How does a binder grip a surface where greasy and charged groups sit side by side? This site on a DUF7079 domain-containing protein from Pseudomonadota mixes phenylalanines and leucines, which favor burial, with aspartates, which are costly to take out of water without a polar partner.

The target sequence is: MGGQLDQRELWLALSYLFVDNEVDYVQIAAVAKSYSMVDVEDALFKMVAPVCIFNFFVSVPPIWFCFDREQLFSDIDSLIEKRAKQGPLGKCFTAVGERVLRFLGSDDWAELKAEIERANQKWG

The starting binder, a nanobody, is: QLQLVESGGGLVQAGGSLRLSCTASGSTLEMGWFRQGPGKEREFVAVIIVSSGSTYYVDSVKGRFTISRDNAKNTLYLQMNSLKSEDTAVYYCAAFPNTRSLRIYWGKGTRVTVSS

A model of the two together, with the target as the first chain:
Amino acid sequence: MGGQLDQRELWLALSYLFVDNEVDYVQIAAVAKSYSMVDVEDALFKMVAPVCIFNFFVSVPPIWFCFDREQLFSDIDSLIEKRAKQGPLGKCFTAVGERVLRFLGSDDWAELKAEIERANQKWG
Amino acid sequence: QLQLVESGGGLVQAGGSLRLSCTASGSTLEMGWFRQGPGKEREFVAVIIVSSGSTYYVDSVKGRFTISRDNAKNTLYLQMNSLKSEDTAVYYCAAFPNTRSLRIYWGKGTRVTVSS
Repeated sequence: MGGQLDQRELWLALSYLFVDNEVDYVQIAAVAKSYSMVDVEDALFKMVAPVCIFNFFVSVPPIWFCFDREQLFSDIDSLIEKRAKQGPLGKCFTAVGERVLRFLGSDDWAELKAEIERANQKWG
Repeated sequence: QLQLVESGGGLVQAGGSLRLSCTASGSTLEMGWFRQGPGKEREFVAVIIVSSGSTYYVDSVKGRFTISRDNAKNTLYLQMNSLKSEDTAVYYCAAFPNTRSLRIYWGKGTRVTVSS
């Protein structure tokens, strides 16, 4: 539950990776800089990417959710609920899917991480 | 940078058919069609998984639209039959590239207008 920081605002900002051909990493980093690097990385690969891309483990089309903030939040909540009900086989598929997403997204993550680090340089 | 070029949009009467095409400049893992109607959010229409050929459709187009791909030409198709006025939209090609990237790449769109 993020307390002072709204986790849903982080999810929305991260969803912008999937909206247009040109990603404004500065815009995303301006929101993400308020969160720990671990929290940003986990939000991206465990929550937002699975909802916003086509894959075996996510039935929701990513564009639909990236353009409507309330639908994005609802689909992430549904994903969390689905994961809470998984048995051992489902948990294994979720872990494999996350590893695939981290591999596929490694260059995009490196760009975002660098931009977050730049955003924190002078004023922290 | 993956580039996607759509074609085939136009004006058609209700009950008619159109076929949209989208040519990709490189290898893709998934390709799909999305659409944005007047005053509406962009919505999913159909997707094909390139390696398996598996397809998925939004319920409102099942039985009327068929997504397919010509692997040799890197070209995605959407055959749209029994068109309705509700299908009026700008149709966008989307692709998940076969590279180390999470990004979804988009075409500029092709307009489909279905008149009564």

Numbering runs sequentially along each chain and follows no antibody scheme. All structures and binding outcomes here are computed, and none comes from an assay. Each mutant is made from, and compared with, the working design, meaning the best so far. The starting nanobody has no reliable modelled placement, so its contacts are unknown.

## R103->Y

Would swapping this arginine in CDR3, the nanobody's third binding loop, for tyrosine give a better binder? No, the prediction is a worse one. The mutant has no dependable pose to explain why.

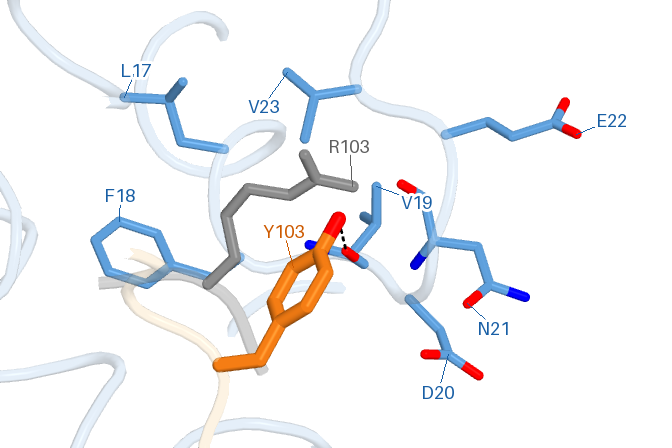
R103->Y near target F18, N21 and V23, with the old side chain gray, the new one orange and target residues blue. Here and below, any dashes link polar atoms that lie close in one sampled model; the text follows the consensus of the predictions, so the two can differ.

## E30->S and S101->N

Does binding go down when E30->S removes a charge from CDR1 and S101->N enlarges a polar side chain in CDR3? No, it is predicted to stay about level. Placement remains uncertain, and neither substitution is kept.

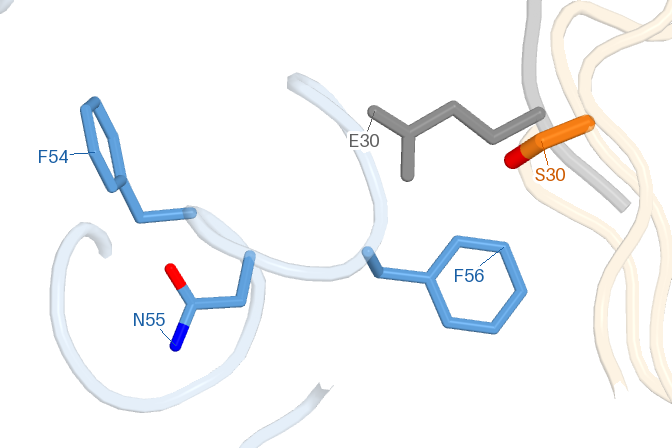
E30->S beside target F54, N55 and F56.

## V47->T and R103->P

What do V47->T, at the edge of CDR2, and R103->P do to affinity? They lower the predicted affinity. Proline might restrict CDR3 unfavorably, but there is no clear pose and either substitution could be responsible.

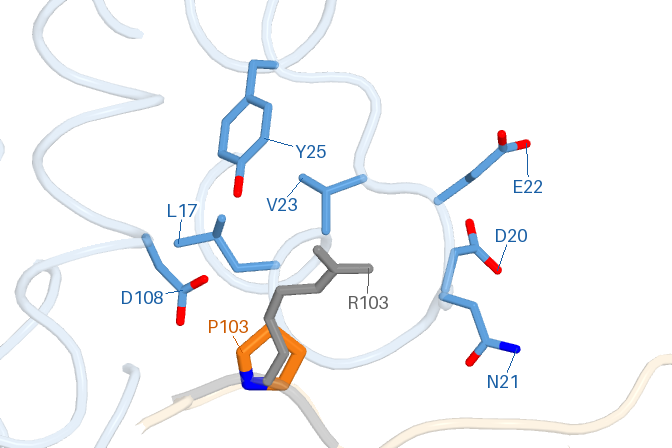
R103->P near target L17, N21 and V23.

## V47->A and R103->Y

Does trimming V47 to alanine, together with R103->Y, affect binding? It seems to: modelled binding weakens. The contacts are unresolved, but the tyrosine also loses alone, and alanine does not rescue it.

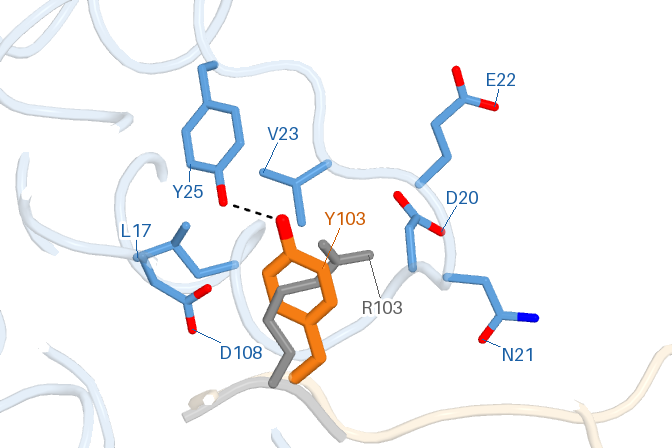
R103->Y near target D20, E22 and Y25.

## L102->F

Would an aromatic ring in place of this CDR3 leucine make a better binder? No, it is expected to make a worse one. Both residues are hydrophobic, so size or shape may matter, though no trustworthy structure shows how.

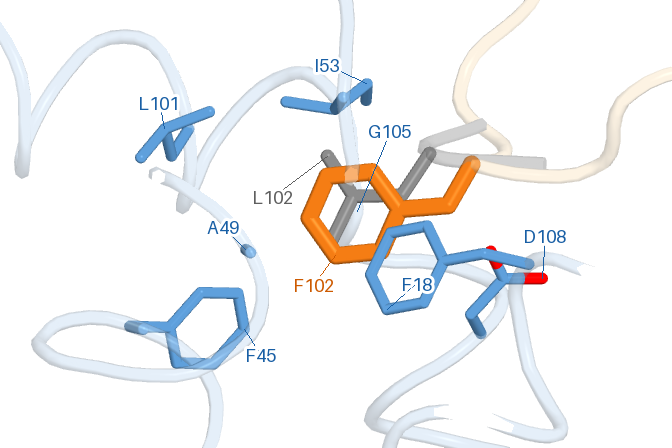
L102->F among target F18, F45 and I53.

## S101->L

Does binding fall when the small, polar S101 becomes leucine? Yes, computed binding falls. Added bulk or the missing hydroxyl could be the cause, but the model offers no firm contacts to decide between them.

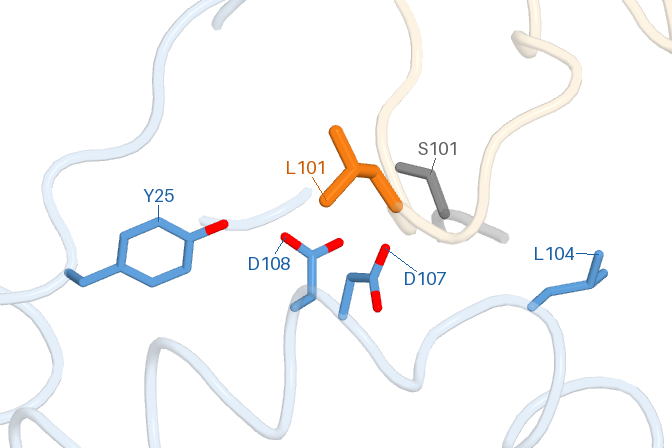
S101->L near target L104, D107 and D108.

## T99->M and L102->D

What happens to affinity when CDR3 takes a methionine at 99 and an aspartate at 102? Predicted affinity drops, and the placement is again doubtful. A negative charge may suit this greasy, acidic site poorly, though the pair does not isolate that effect.

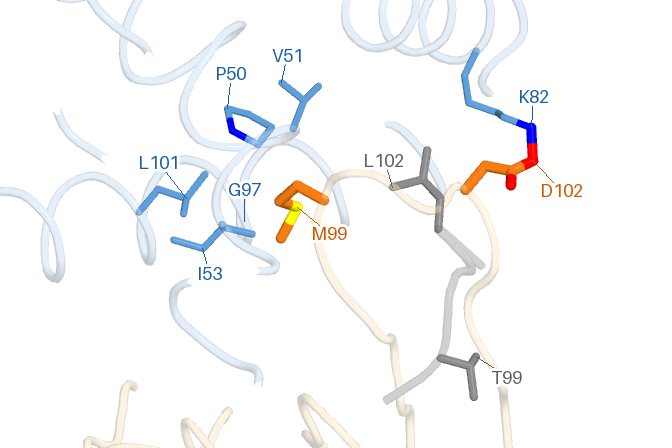
L102->D and T99->M with target P50, I53 and L101, the old binder laid onto the new pose.

## R100->F

Does exchanging the charged R100 of CDR3 for phenylalanine alter binding? Apparently so: it weakens in the prediction. With no settled pose, it is only a guess that the position needs its charge.

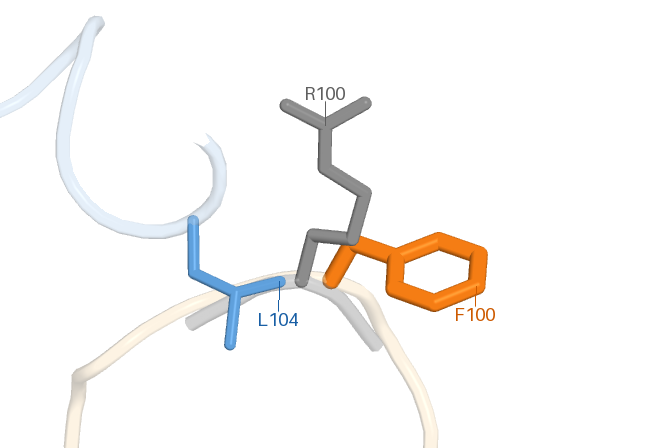
R100->F near target L104, with the old binder overlaid on the new pose.

## R100->K

Would lysine at the same position give a better binder? Yes, a better one is predicted, and this mutant becomes the working design.

A credible pose now emerges. K100 lies against target F103 and L104 and hydrogen-bonds to target S106. Lysine keeps the positive charge but ends in a compact amine, which may fit here better than arginine's broad guanidinium group while its carbon chain covers the hydrophobic pair.

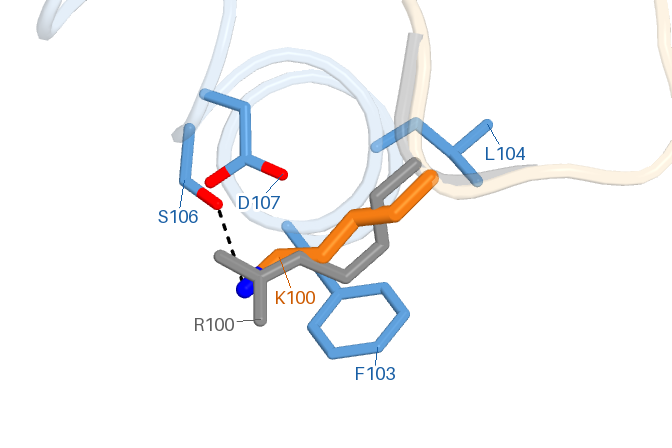
R100->K beside target F103, L104, S106 and D107.

## L102->F with K100 in place

The binder's L102 nestles against target F18, F45 and G105, and its backbone hydrogen-bonds to target D108. Does binding go down with L102->F in this setting? Yes, predicted binding falls sharply, and the defined pose is lost. Phenylalanine loses in both backgrounds, suggesting a pocket that accepts leucine but cannot accommodate a larger, rigid ring.

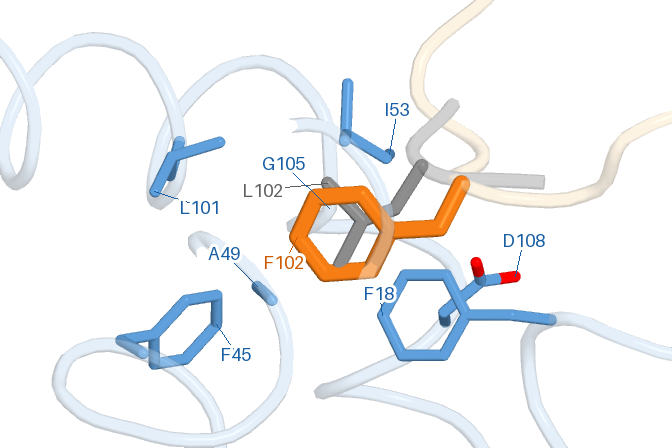
L102->F among target F18, F45, G105 and D108.

## S101->H and Y105->S

S101 shares a backbone-to-backbone hydrogen bond with target L104, while Y105, at the end of CDR3, rests on target N21. What do histidine at 101 and serine at 105 do to affinity? They lower it in the model, and the placement becomes unreliable. Histidine may crowd the backbone pairing, or serine may be too small to replace the tyrosine's packing.

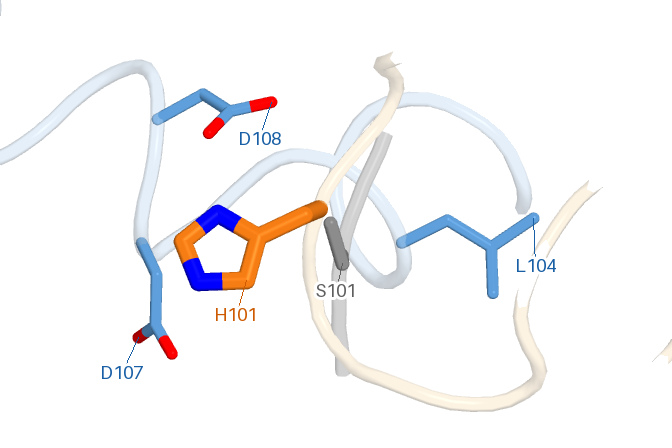
S101->H near target L104, D107 and D108.

## V47->I and K100->G

V47 touches target F54, and K100 engages target F103, L104 and S106. Do V47->I and K100->G affect binding? They seem to: computed binding weakens, with no convincing pose left. Glycine has no side chain to make lysine's contacts, a plausible cause, although the larger isoleucine could also contribute.

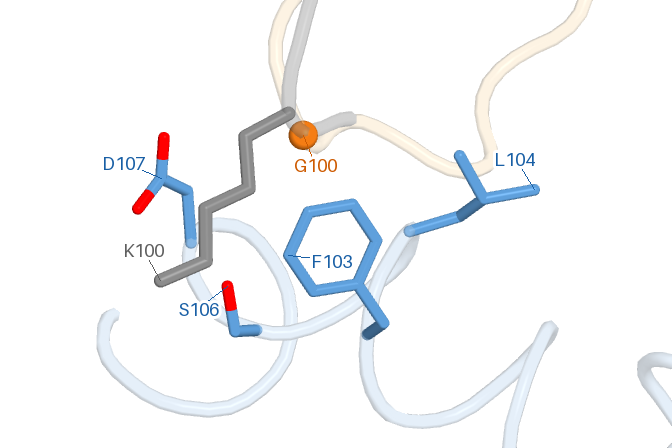
K100->G beside target F103, L104 and S106.

## E30->Y and Y105->T

E30 leans on target F54 and hydrogen-bonds to the backbone of target F56, while Y105 meets target N21. Would E30->Y with Y105->T make a better binder? No, the prediction is a worse one, of uncertain placement. Both mutants that remove Y105 lose, hinting that its ring is useful, but each carries a second substitution.

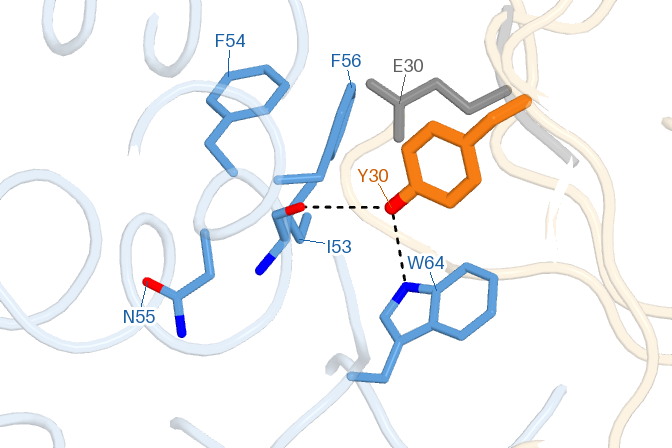
E30->Y near target I53, F54 and F56.

## E30->W and N98->L

E30 still contacts target F54 and F56, whereas N98 in CDR3 has no lasting contact with the target. Does binding go down after E30->W and N98->L? No, it is predicted to go up instead, and both join the working design.

W30 hydrogen-bonds to the backbone of target I53, presumably through its ring NH, a donor that glutamate lacks. L98 makes no consistent contact. Elsewhere, binder R42 bonds to the backbone of target V19, binder I49 meets target F56, and K100 gains a salt bridge to target D107. Binder E41 no longer sits near the like-charged target D68, though L102 loses contact with target F45.

The interface appears to settle differently. Tryptophan is the more visible explanation, but L98 could help by shaping its loop.

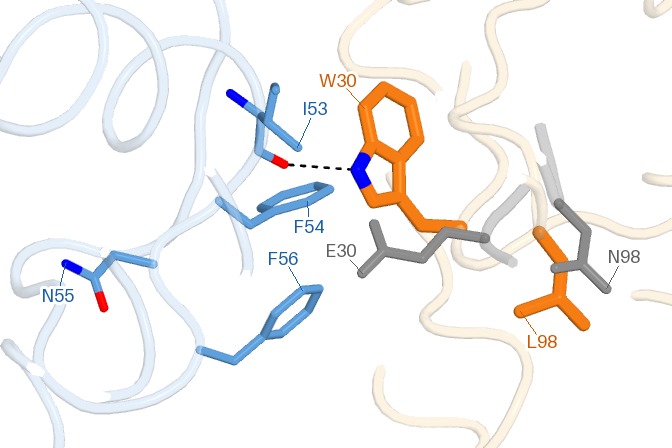
E30->W and N98->L with target I53, F54 and F56.

## K100->G and I104->N

K100 now holds target F103, L104, S106 and D107, and I104 in CDR3 sits against target F18 and I53. What do glycine at 100 and asparagine at 104 do to affinity? They greatly lower the predicted affinity and leave no reliable pose. The pair probably removes two anchors, stripping away the lysine and offering a polar amide to a greasy patch, but their shares cannot be separated.

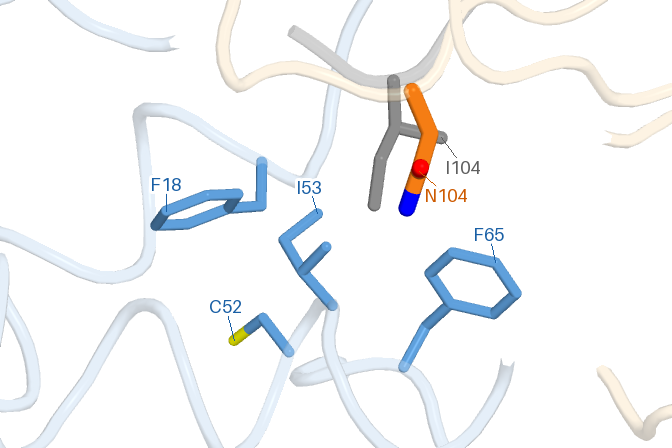
I104->N among target F18, C52, I53 and F65.

## T99->M and S101->T

T99 only grazes target L104, with which S101 makes its backbone hydrogen bond. Do T99->M and S101->T affect binding? They seem to: modelled binding improves, and both are kept.

M99 also just brushes target L104. T101 preserves the backbone bond and adds a hydrogen bond to target D108. Binder L102 regains target F45 and stops packing against target D108. Threonine may present its hydroxyl well while staying compact, which would fit the losses with leucine and histidine and the level result with asparagine. Methionine's contribution remains open.

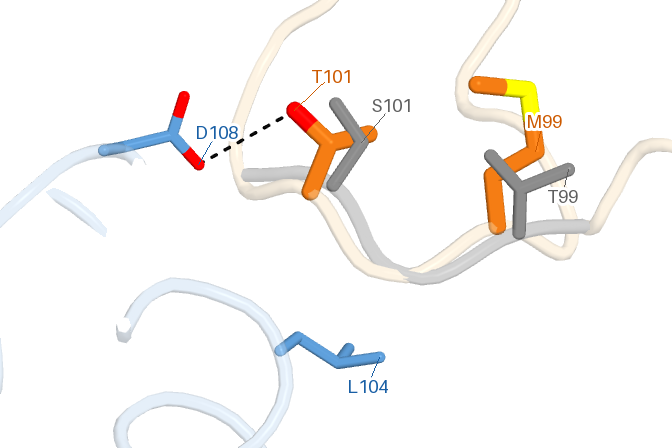
S101->T and T99->M near target L104 and D108.

## What this target wants

The best design overall carries E30->W, N98->L, T99->M, R100->K and S101->T. It is predicted to bind far better than the start, with moderate confidence in the modelled interface.

Its sequence is: QLQLVESGGGLVQAGGSLRLSCTASGSTLWMGWFRQGPGKEREFVAVIIVSSGSTYYVDSVKGRFTISRDNAKNTLYLQMNSLKSEDTAVYYCAAFPLMKTLRIYWGKGTRVTVSS

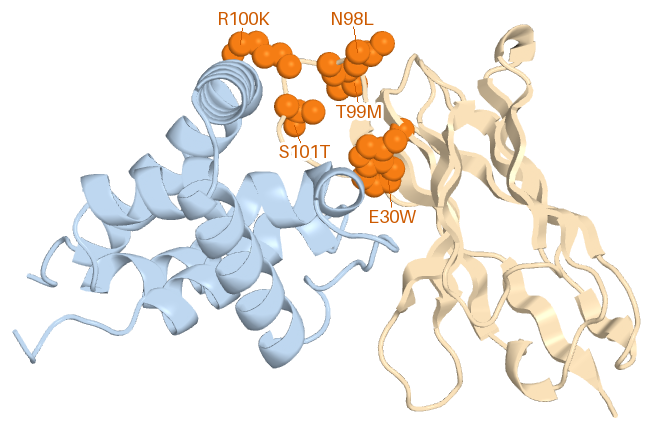
The whole final complex, with the target pale blue, the binder pale orange and side chains that differ from the start as orange spheres.

The predictions favor a CDR3 that combines hydrophobic anchors with polar partners for the acids. Lysine at 100 covers target F103 and L104 while reaching target S106 and D107, and a small hydroxyl side chain at 101 meets target D108. Leucine at 102 fills a pocket that includes target L17, F18, F45 and I53. Alongside it, binder R103 bonds to the backbone of target N21, and binder I104 covers target F18 and I53.

Aromatic residues extend the interface. Binder W30 bonds to the backbone of target I53 and rests on target F56, binder F96 covers target I53, F54 and L104, and binder W106 lies against target V19, D20 and F67. The nanobody's framework residues F34 and F44 meet target W64.

The predictions disfavor phenylalanine at binder positions 100 and 102, leucine at 101 and tyrosine at 103. Less certainly, since the evidence comes from paired substitutions, they also argue against glycine at 100, an acid at 102, a polar residue at 104 and a small replacement for Y105.